Supplementary note: substitutions in a nanobody directed at a small secreted fungal protein

The target is a small secreted protein from Pezizomycotina, and the sequence shown may be one domain of it.
Target sequence: MHFMKITAFLFLTSAAGVLAAPTNAIIRRGAARTFAELSISSGTAGNAEAEAKAVFPTPSDLASVSSDDLDTLKTERETAEDAETDGFNPAIDDATDDATKTALQNGKIKNKVLKLTGEVLALKIAQAQGDENADKIAEEQEKLDTNIQLDKEAAGQESQTVDFDGN
Starting nanobody, the first incumbent (the best design so far): QVQLVESGGGLVQAGGTLKLSCAASGSISSIYIMAWYRQAPGKQRELVASISSGGTTNYADSVKGRFTISKDNAENTLYLRMNSLKPEDTAVYYCKALRWDGSDINQYWGQGTQVTVSS
All structures and changes in binding described here are the output of computation, not laboratory measurement, and residues are numbered sequentially along each chain as shown.

For the mutant carrying N58L in CDR2 and K96R in CDR3, the predicted strength of binding shrinks sharply, and the incumbent stays. In the incumbent, binder Asn58 packs against target Ala155, while Lys96 packs against target Glu153 and forms a salt bridge with it. Leu58 and Arg96 keep these same contacts. The losses lie elsewhere: binder Leu47 no longer packs on Glu153, nor Thr56 on target Gln157. Arginine preserves the positive charge, so charge alone does not account for the drop, and the two substitutions cannot be separated.

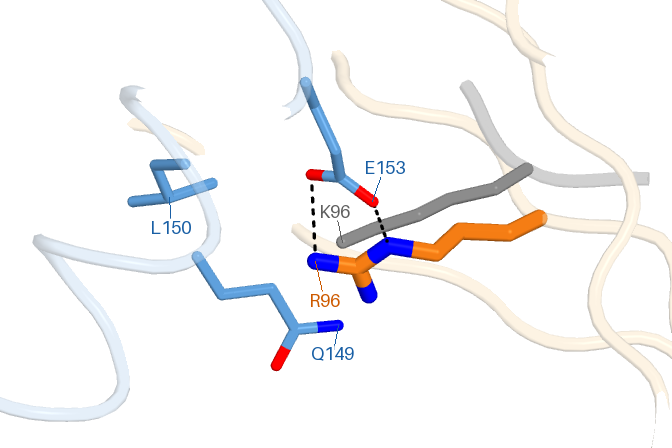
Close-up of K96R with target residues Gln149, Leu150 and Glu153 (old side chain gray, new one orange, target residues blue). Throughout, dashed lines are the polar contacts of just the one model drawn; the discussion ignores those that don't recur across predictions.

As for T56L in CDR2 with G102I and S103Y in CDR3, the binder ends up binding far worse by prediction, and none of the three is kept. Leu56 still packs on target Gln157 and adds Gly156, but neighbouring Ser52 loses its own packing on Gln157. Residue 102 makes only marginal contact with the target before and after. Ser103 of the incumbent packs on target Asn89 and Ile92, and its backbone hydrogen-bonds to target Lys108; Tyr103 keeps the backbone bond and the Asn89 contact but loses Ile92. A plausible reason is that the larger side chains fit poorly where small ones sat.

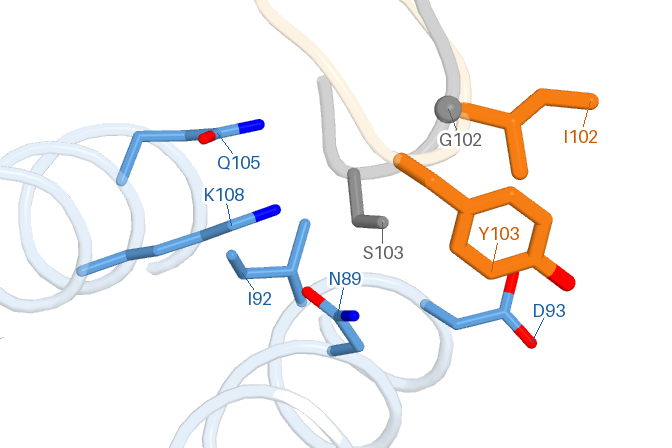
Close-up of S103Y and G102I with target residues Asn89, Ile92, Asp93, Gln105 and Lys108.

Mutant K96F, S103R, with both substitutions in CDR3: predicted target affinity is much lower than the incumbent's, which therefore remains. The incumbent's Lys96 has its salt bridge to target Glu153, and Ser103 has its packing on Asn89 and Ile92 plus the backbone bond to Lys108. The model does not place Phe96 or Arg103 reliably enough for new contacts to be read. Phenylalanine has no charge to offer Glu153, which probably contributes, though the share of each substitution is unknown.

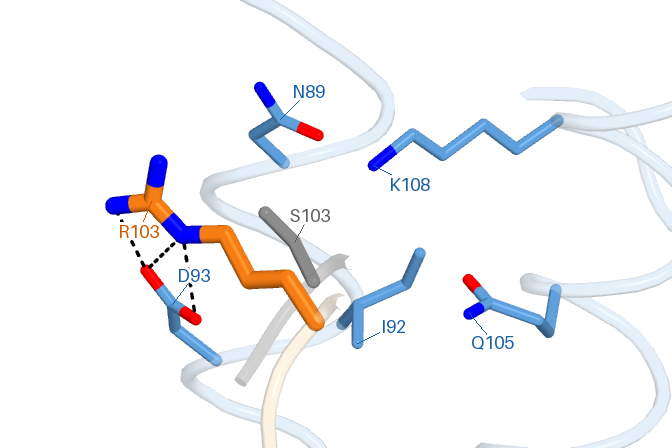
Close-up of S103R with target residues Asn89, Ile92, Asp93, Gln105 and Lys108.

In the model, T56Q in CDR2 together with W100K in CDR3 renders the binder less sticky toward the target, and the incumbent is retained. Gln56 does well on paper: it packs on target Gly156 and Gln157 and its side chain hydrogen-bonds to the backbone of Gly156, although Ser52 loses Gln157. At position 100, the incumbent's Trp packs broadly on target Asp98, Lys101, Thr102 and Gln105. Lys100 replaces all of that with a salt bridge to Asp98. Small gains by Leu47 and by the backbone of Ser103 do not compensate. The likeliest reading is that one ion pair is a poor exchange for a wide aromatic surface.

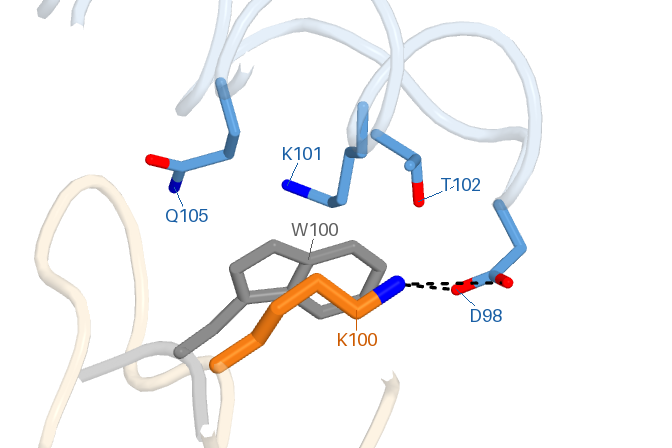
Close-up of W100K with target residues Asp98, Lys101, Thr102 and Gln105.

S52D in CDR2 plus L98A in CDR3: a worse binder, by prediction, and so not carried forward. Asp52 keeps the packing of Ser52 on target Gln157 and adds a hydrogen bond to it. Ala98, by contrast, only grazes target Leu150, where Leu98 had packed firmly. Binder Ile33 also loses target Ala154, and Thr56 loses Gln157. The shortened side chain at 98 probably leaves less hydrophobic contact with Leu150, but the effect of S52D is not isolated.

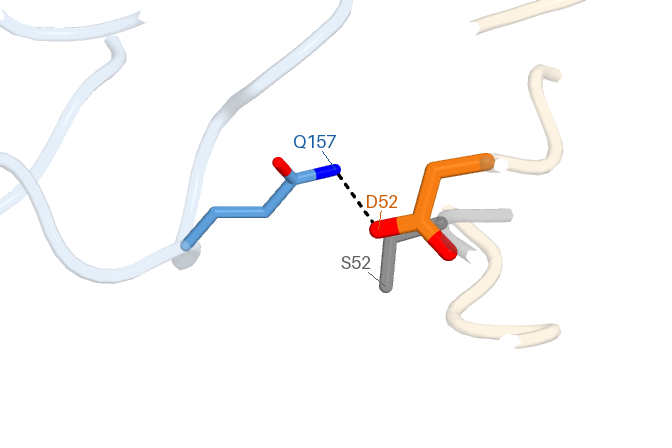
Close-up of S52D with target residue Gln157.

The binder bearing Y32P in CDR1 with S50R and S52Q in CDR2 is predicted to stick to the target far worse than the incumbent, which stays in place. Before the change, Tyr32 makes only slight contact with target Thr102 and Asn106, Ser50 packs on Glu153 and hydrogen-bonds through its side chain to that residue's backbone, and Ser52 packs on Gln157. None of the three replacements is positioned with confidence. Arginine is far bulkier than serine, so crowding at position 50 is one possible cause, but the contacts cannot settle it.

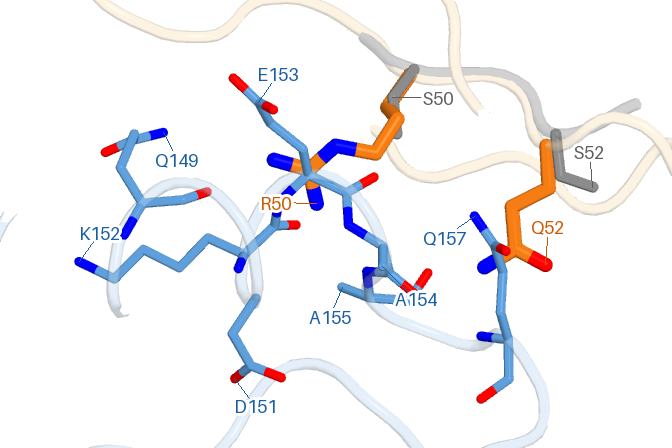
Close-up of S50R and S52Q, with the mutant laid onto the earlier design's pose, and target residues Gln149, Asp151, Lys152, Glu153, Ala154, Ala155 and Gln157.

For the mutant with S52G in CDR2 and D104E in CDR3, the predicted strength of binding grows, and both substitutions enter the incumbent. Gly52 now only brushes target Gln157, which Ser52 had packed against. Glu104 maintains the salt bridge that Asp104 made with target Lys108, and the backbone of Ser103 gains a hydrogen bond to target Gln105. Glutamate keeps the negative charge that suits Lys108, which explains why the contact survives but not why the prediction improves; the gain belongs to the pair.

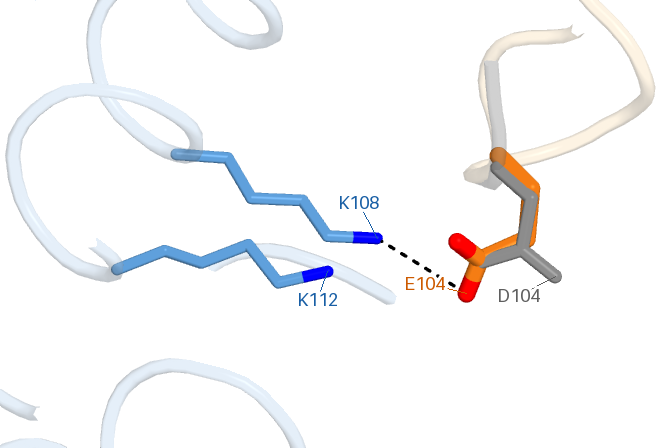
Close-up of D104E with target residues Lys108 and Lys112.

As for G54S in CDR2 with W100F in CDR3, the binder ends up binding better in the model, and both substitutions are carried forward. Residue 54 has no steady contact with the target in either form. Phe100 still packs on target Lys101, Thr102 and Gln105, giving up only Asp98. Around it, the Ser103 backbone exchanges its bond to Gln105 for one to Asp93, and Ile105 trades Ile109 for Leu150, while Glu104 comes close to the like-charged Glu84. Phenylalanine presumably works because it stays aromatic, yet the contacts do not show why it should surpass tryptophan.

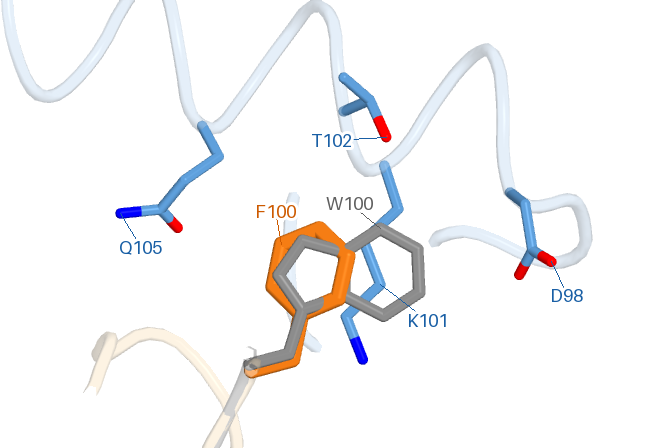
Close-up of W100F with target residues Asp98, Lys101, Thr102 and Gln105.

Mutant F100V, I105V, both in CDR3: predicted target affinity is far lower than the incumbent's, and neither substitution is kept. Val100 scarcely reaches target Gln105, whereas Phe100 packed on Lys101, Thr102 and Gln105. Val105 holds Gln105 but loses Leu150. Ser103 also loses its packing on Ile92 and its backbone bond to Asp93, although the close approach of Glu104 to Glu84 disappears too. Both new side chains are smaller, and the lost hydrophobic surface is the probable reason.

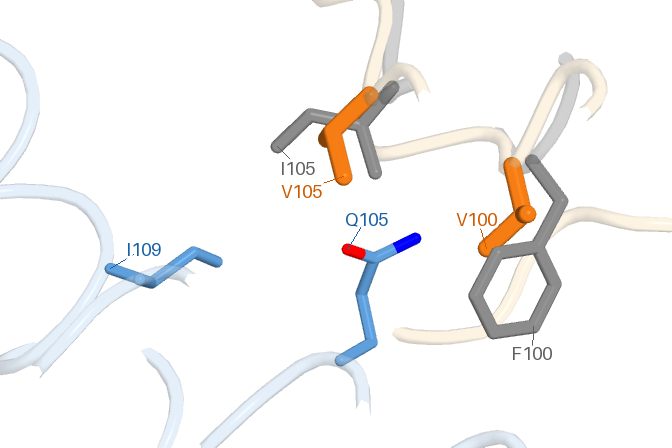
Close-up of I105V and F100V, with the old binder laid onto the new pose, and target residues Gln105 and Ile109.

In the model, G102S with Q107Y, again both in CDR3, renders the binder less sticky toward the target, so the incumbent holds. Gly102 makes only faint contact with target Ile92, Asp93 and Lys101; Ser102 forms a hydrogen bond to Asp93, but the Ser103 backbone loses its own bond to that residue. Gln107 packs on target Leu150, while Tyr107 merely skims Thr146 and Leu150. Ile33 gains Gln157, Leu98 gains Glu153, and Ile105 swaps Leu150 for Ile109. Some contacts are thus gained and others lost, and they do not clearly explain the result.

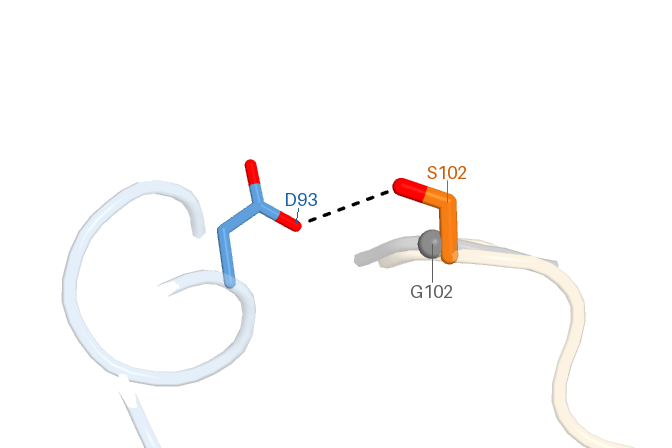
Close-up of G102S with target residue Asp93.

I33N in CDR1 with L98V and I105L in CDR3: a better binder, by prediction, and all three substitutions join the incumbent. Ile33 packed on target Glu153 and Ala154; Asn33 instead hydrogen-bonds to Gln157. Val98 keeps the packing on Leu150, and Leu105 keeps Gln105 while exchanging Leu150 for Ile109. Nearby, Tyr32 gains a hydrogen bond to target Asn106 and packs on Asn106 and Ile109, whereas Gln107 loses Leu150. The polar Asn33 plausibly suits the polar Gln157, but no single substitution can claim the improvement.

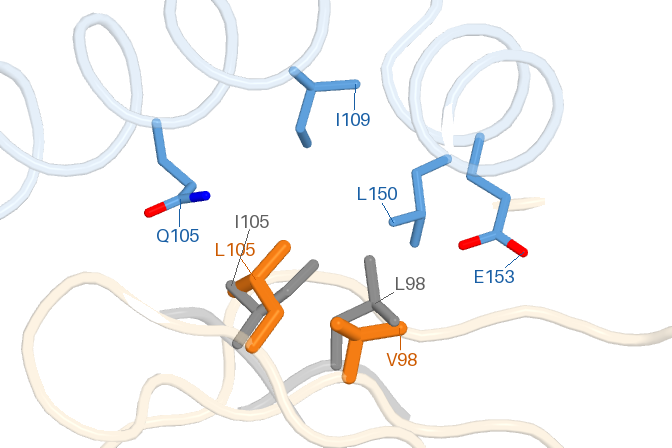
Close-up of I105L and L98V with target residues Gln105, Ile109, Leu150 and Glu153.

The binder bearing Y32R in CDR1, T56H in CDR2 and S103G in CDR3 is predicted to stick to the target far worse than the incumbent, and all three are dropped. Tyr32 now packs on target Thr102, Gln105, Asn106 and Ile109 and hydrogen-bonds to Asn106; Arg32 has no steady contact at all. His56 retains Gly156 but not Gln157. Gly103 keeps its backbone bond to Lys108 but loses the one to Asp93, along with the packing on Asn89 and Ile92. Glu104 also loses its salt bridge to Lys108. Losing the aromatic ring at 32 is a likely contributor among several.

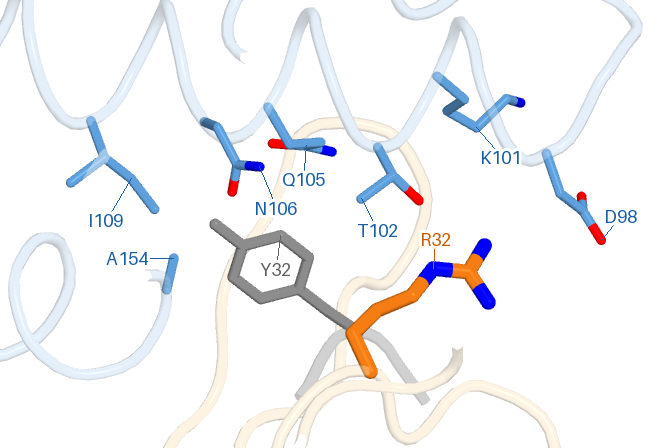
Close-up of Y32R with target residues Asp98, Lys101, Thr102, Gln105, Asn106, Ile109 and Ala154.

For the mutant with K96P and F100D, both in CDR3, the predicted strength of binding shrinks greatly, and the incumbent is unchanged. Pro96 has no steady contact, so the salt bridge to target Glu153 is gone. Asp100 gains a salt bridge to Lys108 but gives up the packing of Phe100 on Lys101 and Gln105. The whole binder shifts in the model, and Tyr32 loses Thr102 and Asn106. Proline cannot supply the positive charge that faces Glu153, which probably matters, though the shift obscures each substitution's part.

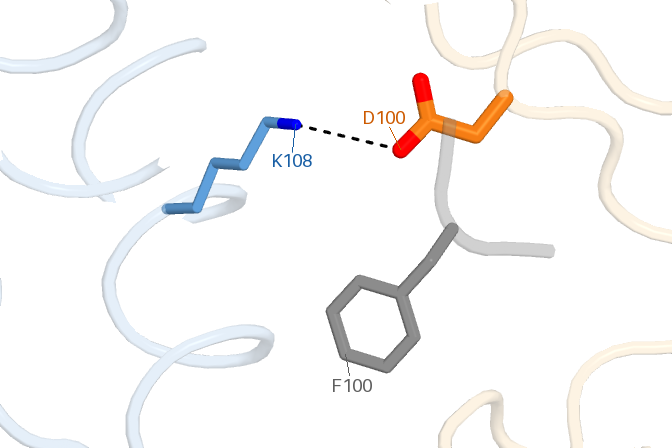
Close-up of F100D, with the old binder laid onto the new pose, and target residue Lys108.

As for V98L with F100Q, also in CDR3, the binder ends up binding worse by prediction, and neither is adopted. Leu98 packs on target Leu150 just as Val98 does. Gln100 still packs on Lys101 and Gln105, and its side chain adds a hydrogen bond to the backbone of Lys101. Elsewhere, Glu104 loses its salt bridge to Lys108. The added hydrogen bond evidently does not make up for what is lost, perhaps including the aromatic character of Phe100.

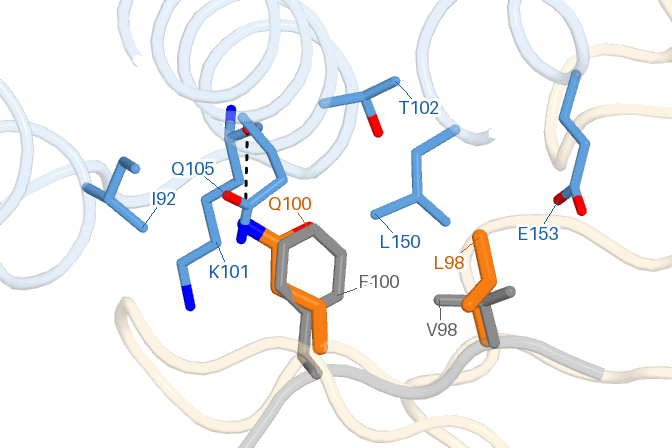
Close-up of F100Q and V98L with target residues Ile92, Lys101, Thr102, Gln105, Leu150 and Glu153.

Mutant S53G, V98D, G102S, with the first substitution in CDR2 and the others in CDR3: predicted target affinity is far lower than the incumbent's, which stands. Residue 53 touches target Thr102 only lightly in either form, and Ser102 makes marginal contact with Asn89 and Lys108. Asp98 loses the packing of Val98 on Leu150 and sits near the like-charged Glu153. Tyr32 also loses Thr102 and Asn106. Repulsion between the two acids is a reasonable explanation, although three substitutions changed together.

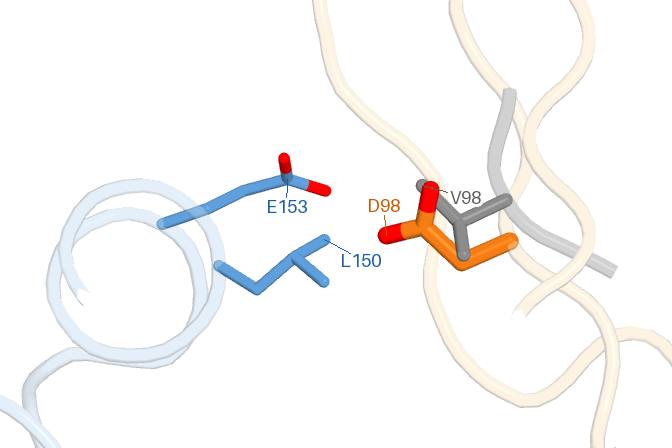
Close-up of V98D with target residues Leu150 and Glu153.

In the model, Y32K in CDR1 with K96R in CDR3 renders the binder far less sticky toward the target, and the incumbent is kept. Lys32 only skims Gln105, Leu150 and Glu153, in place of the packing and hydrogen bond of Tyr32. Arg96 hydrogen-bonds to target Thr146 and no longer pairs with Glu153. The binder shifts, framework residue Tyr37 loses Glu153, and Asn33 turns from Gln157 to Glu153 and Leu150. Lysine lacks the aromatic ring of tyrosine, which likely hurts, but the shift and the second substitution blur the cause.

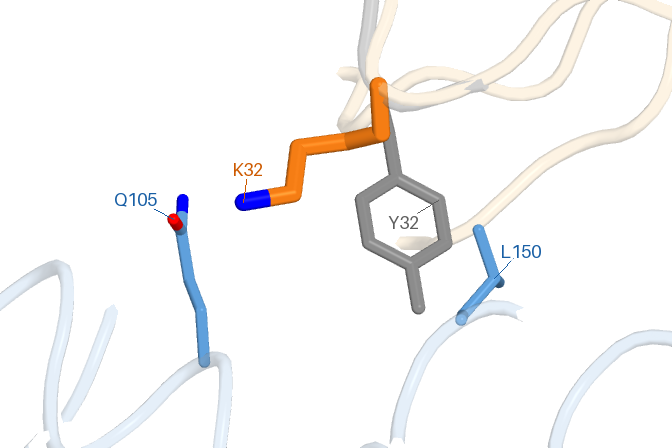
Close-up of Y32K, with the old binder laid onto the new pose, and target residues Gln105 and Leu150.

The overall best is therefore the mutant that combines S52G, D104E, G54S, W100F, I33N, L98V and I105L, with predicted binding far better than that of the starting design.
Final nanobody: QVQLVESGGGLVQAGGTLKLSCAASGSISSIYNMAWYRQAPGKQRELVASIGSSGTTNYADSVKGRFTISKDNAENTLYLRMNSLKPEDTAVYYCKAVRFDGSELNQYWGQGTQVTVSS

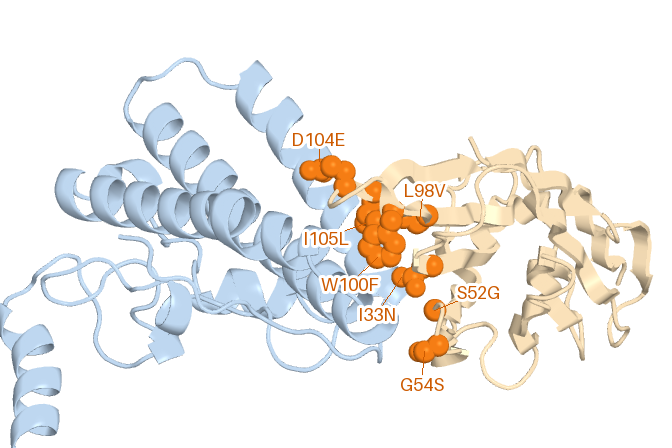
The whole final complex, with the target pale blue, the binder pale orange, and the side chains that differ from the start as orange spheres.

The predictions favor a binder that matches a largely helical surface offering both charged and hydrophobic residues. Opposite target Glu153, they favor keeping Lys96: arginine, phenylalanine and proline all accompany large losses, though always with a second substitution, and even arginine's like charge is no safe exchange. Ser50 also serves Glu153, and the one mutant with arginine there fares far worse. Position 100 wants an aromatic side chain over Lys101 and Gln105; phenylalanine is in the best design, while lysine, valine, aspartate and glutamine all appear in losing mutants. Position 98 suits a medium-sized aliphatic side chain against Leu150, with alanine apparently too small and aspartate wrongly charged.

Position 105 appears to suit leucine, packed on Gln105 and Ile109, and position 104 needs an acid to pair with Lys108. At position 32, tyrosine is favored over proline, arginine and lysine, and at 103 serine is favored over tyrosine, arginine and glycine. Near Gln157, asparagine at 33 and glycine at 52 belong to improved designs, and Thr56 is best left alone, since leucine, glutamine and histidine all occur in losing mutants. Gly102 likewise has no successful replacement. What to avoid, on these predictions, is trading hydrophobic or aromatic packing for a lone polar contact, or placing an acid beside Glu153. Because every mutant combines substitutions, these preferences remain inferences about positions, not isolated effects.